Minibinder substitutions against chloroplastic NAD(P)H-quinone oxidoreductase subunit J

A valine flanked by two tyrosines marked the binding site on a helix of the target, chloroplastic NAD(P)H-quinone oxidoreductase subunit J. Variants of a 65-residue minibinder were compared against this site. Nothing was measured in a lab: structures were predicted, and each effect was judged from the modelled interface.

Target sequence: MRGPLSAWLVKHGLVHRSLGFDYQGIETLQIKPEDWHSIAVILYVYGYNYLRSQCAYDVAPGGLLASIYHLTRIEYGILDQPEEVCIKVFAPRKNPRIPSVFWVWKSADFQERESYDMLGISYDNHPRLKRILMPESWIGWPLRKDYIAPNFYEIQDAH

Starting binder: PSEEHERELDKVIALILKIKEENKDRRPKVIIRIIQKIHKYDLSKVEGLKQLFKDLEELREELKQ

Modelled complex:
């Protein structure tokens, strides 16, 4: 079931997949990493100038990782009610790379760092993509579903 | 939300897509430059969109060399 954002993206020839509406009625789209950076810019220009949240999760062991964006559209001029949409960008488990949207919405700064720290998704061109919750020396990605906590003996052996 | 604003917005979007397509191999640096120009202007105003369009046209010409 295609929503109004999906229809608008089709009008402008922007590659995506409509995922319909979630349980709250929020239109949800899937966008590939190679298309996400430019579509994010276009969405900002169109009026989605508020990034309400960015987060990430591990879809399944051995499966994909997901980066999730909730955007609010405030049309230029008079708006009675802002529109909200959800964008899902999936990346492979091995070498997961997604373009950073920090430059589009500065509020993504720490949320992308948290997603990197916990899940290992590299947000390309983020100005300071470093761990924020775990120590820099920490091995592994704690929120991945196949994560096994390191043994302290192994930490002592590292050079 | 005027019809003129909508027309200028569509022109800006079309130009951004044109610049993106012409510069696929230069990838995130070009897109970041576009974003930085977008943030300079008030897109709620027709004049801001016109100024952005002009700045993007200059960028497009610059990128051809």
């Amino acid at each position: 079931m295609r929503g109004p954002l999906s229809a608008w993206l089709v009008k402008h020839g922007l590659v995506h997949r409509s995922l319909g509406f979630d349980y709250q009625g929020i239109e949800t789209l899937q966008i590939k990493p190679e298309d996400w950076h430019s579509i994010a810019v276009i969405l900002y220009v169109y009026g989605y100038n508020y990034l309400r949240s960015q987060c990430a999760y591990d879809v399944a062991p051995g499966g994909l990782l997901a980066s999730i964006y909730h955007l609010t559209r405030i049309e230029y001029g008079i708006l009675d009610q802002p529109e909200e949409v959800c964008i899902k960008v999936f990346a492979p488990r091995k070498n997961p790379r997604i373009p950073s949207v920090f430059w589009v919405w500065k509020s993504a700064d720490f949320q992308e760092r948290e997603s990197y720290d916990m899940l290992g998704i590299s947000y390309d061109n983020h100005p300071r993509l470093k761990r924020i919750l775990m120590p820099e020396s920490w091995i592994g990605w704690p929120l991945r579903k196949d994560y096994i906590a390191p043994n302290f003996y192994e930490i002592q052996d590292a050079h | 939300p005027s019809e003129e604003h909508e027309r200028e917005l569509d022109k800006v979007i079309a130009l951004i897509l044109k610049i993106k397509e012409e510069n696929k191999d230069r990838r995130p640096k070009v897109i970041i430059r576009i974003i930085q120009k977008i943030h300079k202007y008030d897109l709620s105003k027709v004049e801001g969109l016109k100024q952005l369009f002009k700045d993007l046209e200059e960028l497009r010409e610059e990128l051809k060399q």

The binder's first helix set L9 against that valine, target V45, and continued along the target with I13, I16, L17 and K20. Its second helix, including I31, I35, I38 and H39, faced the target from H37 to V45 and at the loop residues W103 and V104. Every substitution below was in the binder. Each trial was built on and compared with the baseline, the best design up to that point.

Trial 1, L9->Y + I35->K, was predicted to impair binding severely. Binder L9 had rested on target V45 and Y46, and binder I35 on target H37, V41, W103 and V104. The variant could not be placed on the target with confidence. A bulky ring in the first site or a charge in the largely nonpolar second could each have been responsible.

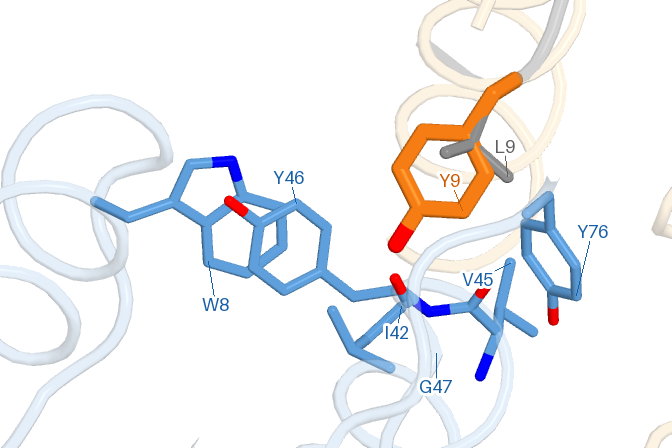
L9->Y laid onto the earlier design's pose near target W8, V45 and Y46, with the old side chain gray, the new one orange and target residues blue. Here and below, any dashes link polar atoms that lie close in one sampled model; the text follows the consensus of the predictions, so the two can differ.

In trial 2, L17->F + I35->V, computed binding went down. Binder L17 had touched target L14 and I42, whereas phenylalanine kept L14 and exchanged I42 for H12. Valine at binder position 35 retained target V41, W103 and V104 but lost H37. Binder K20 gained a hydrogen bond to target S38, which apparently did not make up for the altered packing on the two helices.

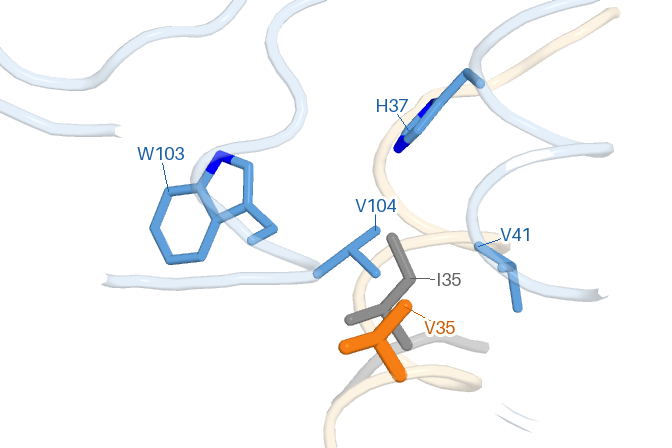
I35->V beside target H37, V41, W103 and V104.

Trial 3, H39->E, was predicted to be tolerated, with binding about unchanged. The histidine, on the second helix, had lain against target Y44 and V104 and hydrogen-bonded to the V104 backbone. Glutamate replaced these contacts with a salt bridge to target K106, so one kind of interaction may have compensated for the other. The baseline kept H39.

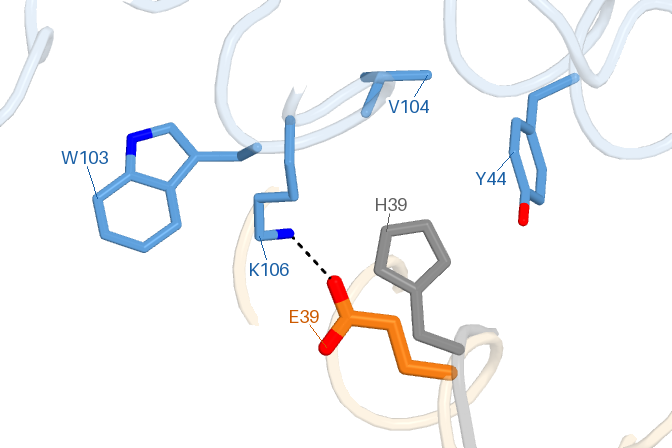
H39->E with target Y44, W103, V104 and K106.

Trial 4, P1->M + L17->N, was predicted to bind far worse, and no reliable arrangement of the complex emerged. Binder P1, at the tip of the chain, had only grazed target Y76 and G77, while L17 had covered target L14 and I42. Putting a polar amide against those aliphatic side chains seemed the likelier cause, although the substitutions were not tested separately.

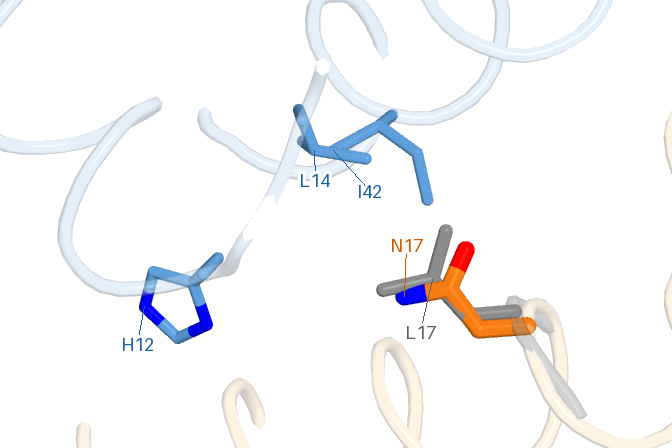
L17->N near target H12, L14 and I42.

V12->Y, in trial 5, was predicted to be highly damaging. This first-helix valine had made only marginal contact with target V45, and the tyrosine variant's position on the target was uncertain. So light a contact did not explain the result, though there may have been no room for an aromatic ring.

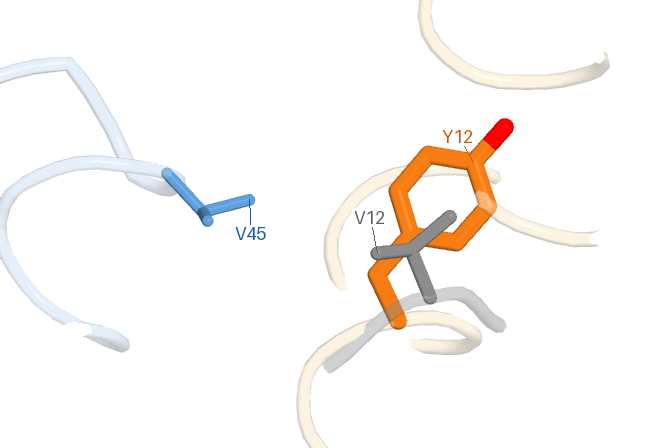
V12->Y next to target V45.

Computed binding fell sharply with L9->F in trial 6. Leucine had fitted against target V45 and Y46, but phenylalanine gave no dependable model of the complex. Since phenylalanine is also hydrophobic, size or shape was the probable difficulty, a reading that also suited the tyrosine of trial 1.

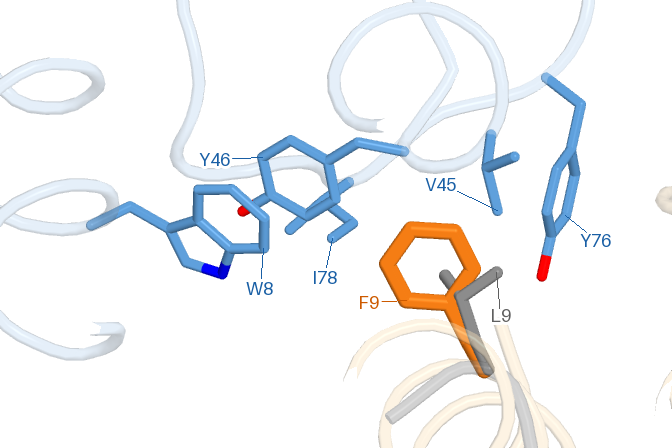
L9->F among target W8, V45, Y46, Y76 and I78.

Trial 7, I31->L, was predicted to boost binding greatly. Both side chains reached from the second helix to target H37 and S38, so a change of partners could not account for the gain. Leucine branches farther from the backbone and generally favors helices more than isoleucine, which may have improved the local fit. This variant became the baseline.

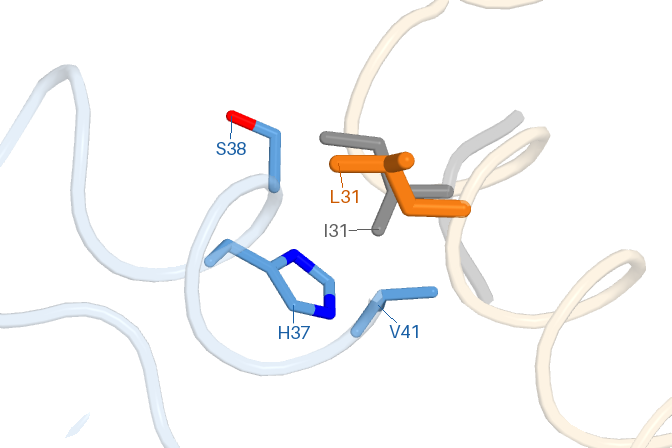
I31->L facing target H37, S38 and V41.

In trial 8, D10->H was predicted to diminish binding. The first-helix aspartate had just brushed target H12, while histidine formed a hydrogen bond to target W8. An added bond evidently did not guarantee a better interface. Removing a negative charge near target K11 may have cost more, but the contacts left the cause open. D10 stayed.

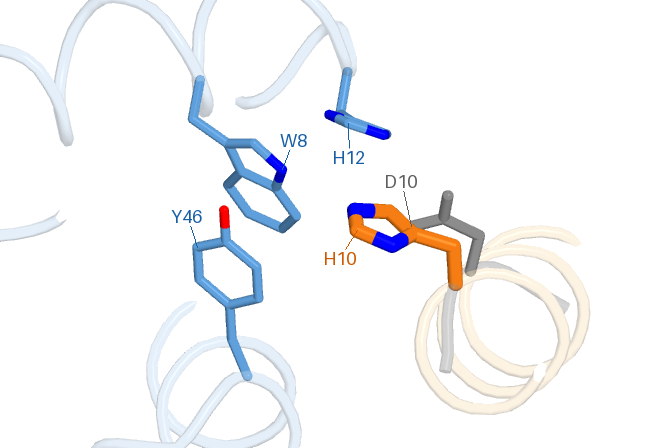
D10->H with target W8, H12 and Y46.

Trial 9, I13->V + K45->T, was predicted to improve binding. In the baseline, binder I13 had met target W8, I42 and Y46; the smaller valine met W8, H12 and I42. Binder L43 also moved from target V45 to Y44. Binder position 45, in a loop, had no lasting target contact as either lysine or threonine. That made a better fit at position 13 plausible, without isolating it. Both substitutions were carried forward.

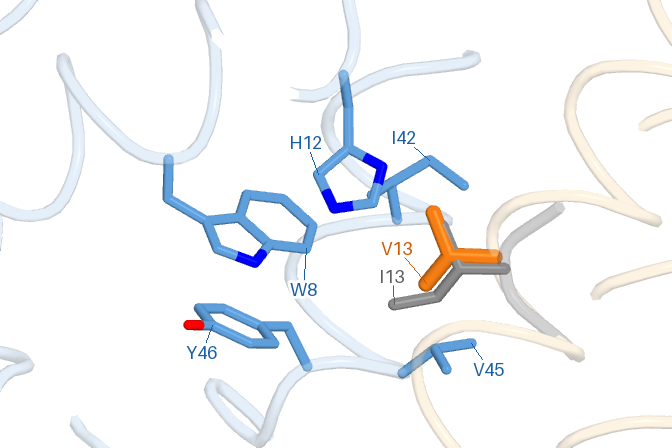
I13->V among target W8, H12, I42, V45 and Y46.

With I38->M, trial 10 was predicted to bind much worse. On the second helix, isoleucine had leaned on target Y44 and V45. Methionine touched target V41 and Y44 instead, and binder I35 lost its own contact with Y44. The longer side chain may have crowded this part of the interface and displaced its neighbor.

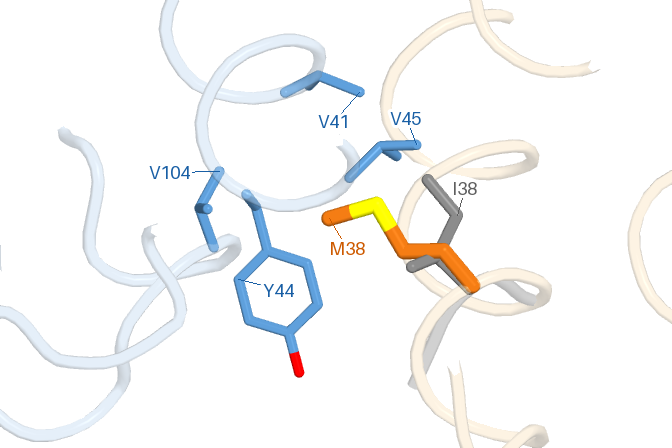
I38->M beside target V41, Y44, V45 and V104.

Trial 11, I34->K + L43->K, was predicted to be very damaging. Binder position 34 lost its faint contact with target V41, while the lysine at loop position 43 kept target Y44 and Y76 and added V45. Elsewhere, binder I16, K20 and I32 gained contacts, but L31 left target H37 and S38, and binder I35 left target Y44. Replacing these nonpolar side chains with charged ones probably unsettled the second helix, though neither could be blamed alone.

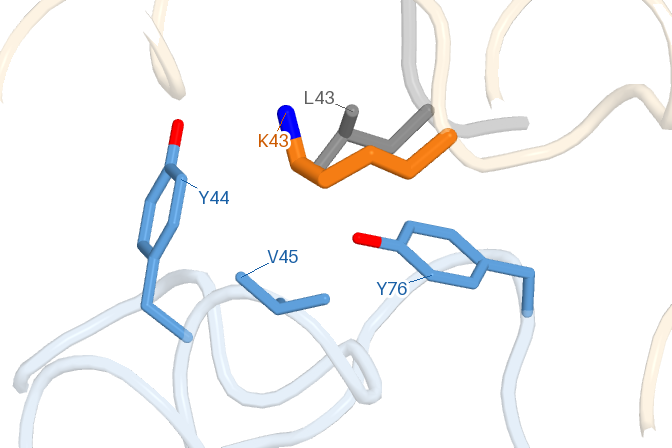
L43->K near target Y44, V45 and Y76.

In trial 12, L31->Y sent computed binding steeply down. Leucine had spanned target H37 and S38, but tyrosine held only H37, and binder I35 again came away from target Y44. The ring was probably too large to let the helix settle. Together with trial 7, this suggested a position sensitive to side-chain shape.

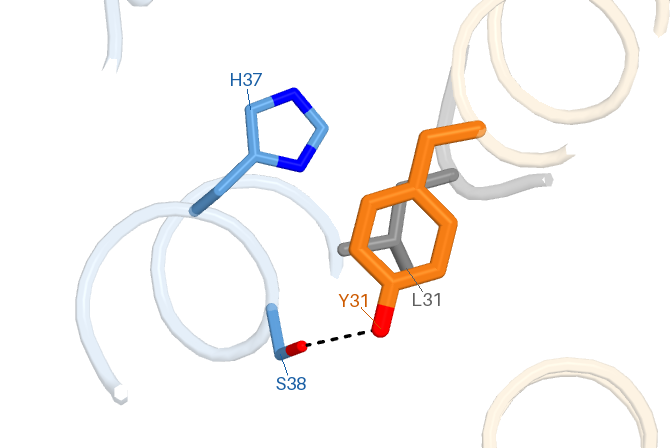
L31->Y facing target H37 and S38.

Trial 13, V13->I + L17->Q, was predicted to impair binding. Restoring isoleucine kept target W8 but traded H12 and I42 for V45. Glutamine retained target I42 and hydrogen-bonded to the backbone of target H12, while giving up leucine's contact with L14. Binder I16 also lost target I42. Poorer coverage of this hydrophobic patch was a reasonable explanation, to which either substitution could have contributed.

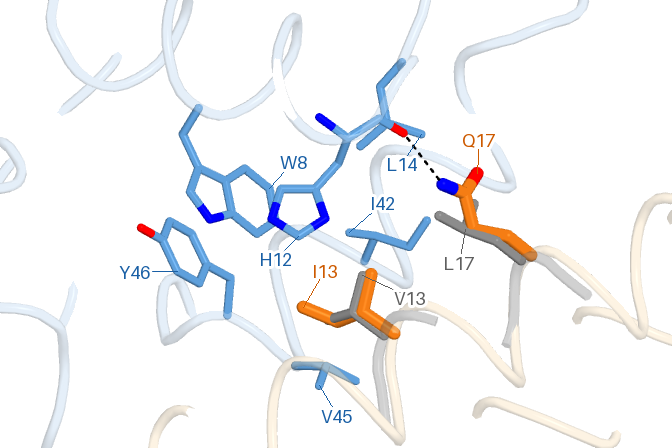
V13->I + L17->Q with target W8, H12, L14, I42 and V45.

V13->W, in trial 14, was predicted to diminish binding drastically. Valine had nestled among target W8, H12 and I42, whereas the tryptophan variant had no trustworthy placement. A space that accommodated valine or isoleucine was probably too tight for an indole ring.

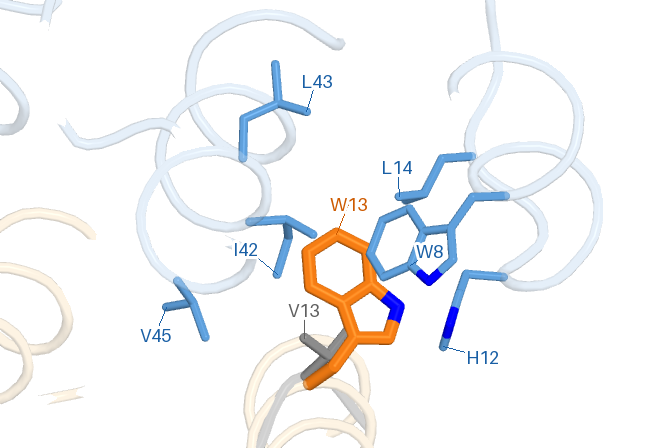
V13->W laid onto the earlier design's pose near target W8, H12, L14 and I42.

Trial 15, L9->A, was predicted to bind far worse. Alanine scarcely reached target V45, against which leucine had packed. Binder V12 picked up that contact, but binder I16 lost target I42, and binder I35 shifted from target Y44 to H37. Alanine apparently left too much space at a position where the aromatic residues had seemed too bulky.

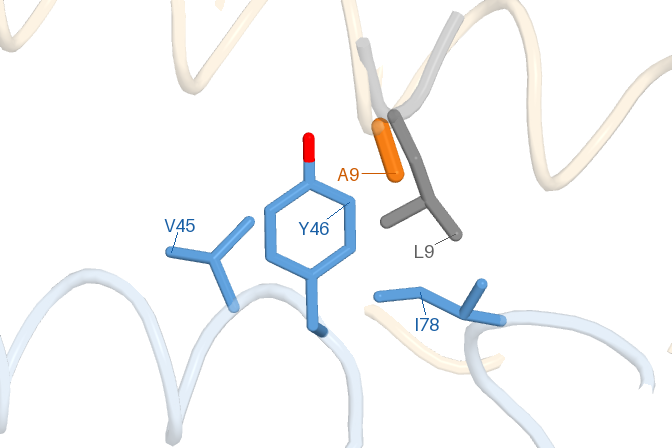
L9->A beside target V45, Y46 and I78.

In trial 16, L31->Y + L43->V, computed binding dropped by a large margin. Tyrosine again kept target H37 without S38, and the loop valine touched target V45 in place of Y44 and Y76. Binder L9 gained target W8 and binder K20 hydrogen-bonded to target H37, but binder I35 lost target Y44. Because the tyrosine had already been very costly alone, the valine's effect was unclear beyond its failure to compensate.

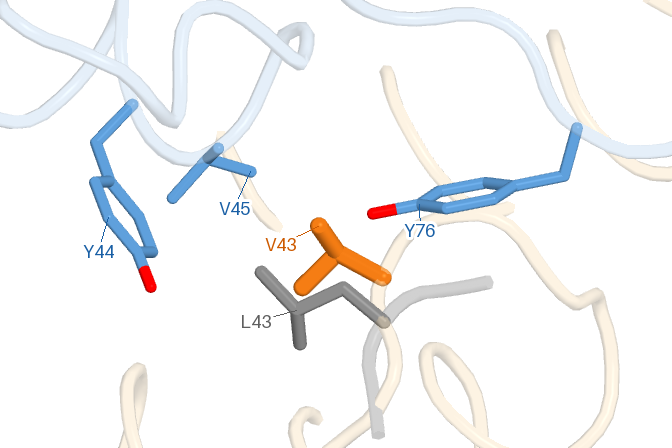
L43->V near target Y44, V45 and Y76.

Trial 17, I35->V alone, was predicted to bind worse. In this baseline, isoleucine had bridged target V41 and Y44 on the helix and W103 and V104 on the loop. Valine, shorter by a carbon, kept the two valines but lost both aromatic partners. Isoleucine's extra reach therefore seemed to matter, in keeping with trial 2.

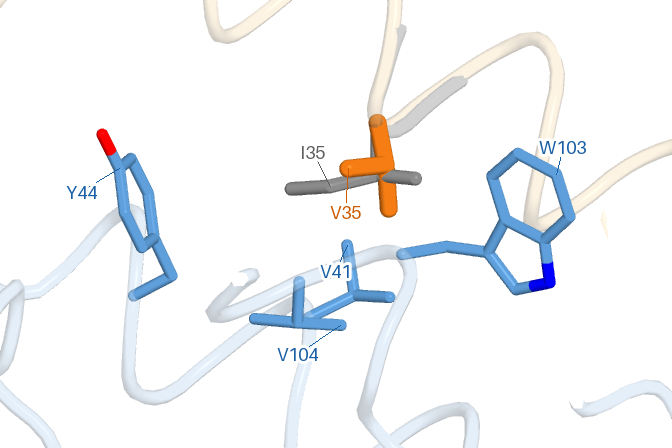
I35->V among target V41, Y44, W103 and V104.

In trial 18, I38->A was predicted to be advantageous. Alanine kept target Y44 and gave up V45, yet contacts appeared elsewhere: binder P1 with target Y76, binder L31 with target V41, and binder L43 with target V45. A small side chain may have let the surrounding residues settle closer, which also fitted the poor result with methionine. The substitution joined the baseline.

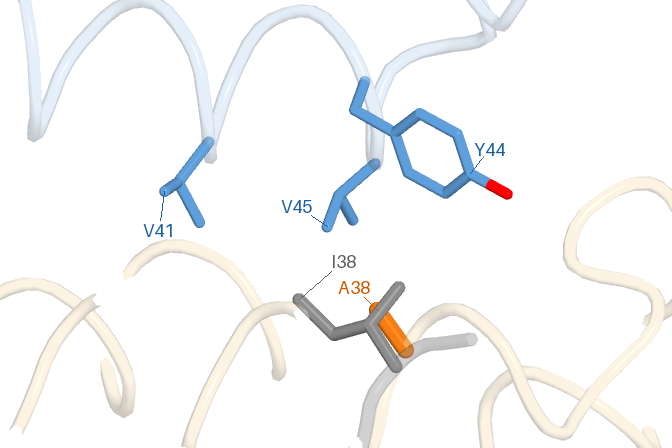
I38->A beside target V41, Y44 and V45.

Trial 19, E6->D, left computed binding about the same. The first-helix glutamate had formed a salt bridge with target K11, while the shorter aspartate made no persistent contact, and binder P1 slipped off target Y76. These peripheral interactions seemed to contribute little, as is common for salt bridges exposed to water. The baseline kept E6.

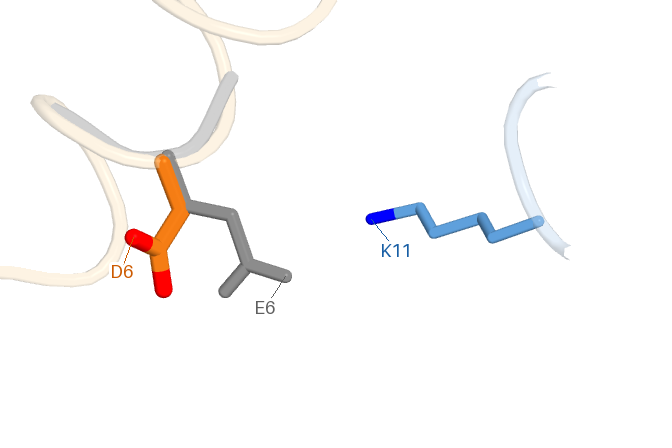
E6->D next to target K11.

The best design overall was that of trial 18, carrying I13->V + I31->L + I38->A + K45->T. It was predicted to bind far better than the starting binder, and its interface was modelled with confidence.

Final binder: PSEEHERELDKVVALILKIKEENKDRRPKVLIRIIQKAHKYDLSTVEGLKQLFKDLEELREELKQ

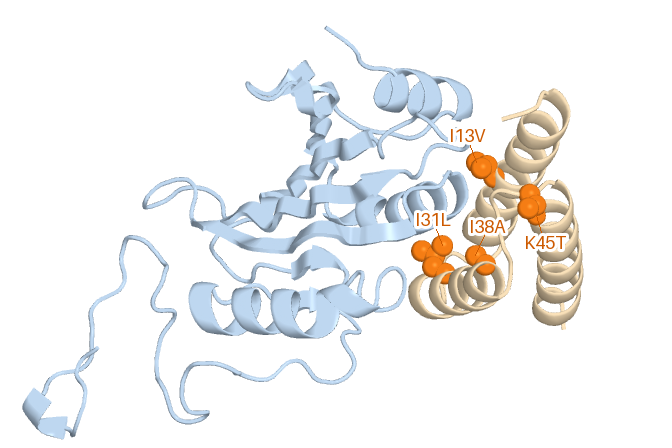
The whole final complex, with the target pale blue, the binder pale orange and side chains that differ from the start as orange spheres.

The predictions favored a binder that covered this target with closely sized aliphatic side chains. On the first helix, that meant leucine at position 9 against target W8, V45 and Y46, and a compact residue at 13 against target W8, H12 and I42. Leucine at 17, over target L14 and I42, also appeared preferable, although it was only replaced alongside other substitutions. On the second helix, they favored leucine at 31 against target H37, S38 and V41, isoleucine at 35 reaching target Y44 and W103, and a small alanine at 38 beside target Y44.

Among the binder's polar positions, 6 and 39 accepted the alternatives tried, while aspartate was preferred to histidine at 10 and engaged target K11 and H12 in the final model. The predictions disfavored aromatic rings at binder positions 9, 12, 13 and 31, shorter side chains at 9 and 35, and methionine at 38. On the weaker evidence of paired substitutions, they also argued against polar amides at 17 and lysines at 34, 35 or 43. Preserving the nonpolar fit generally counted for more than adding a hydrogen bond.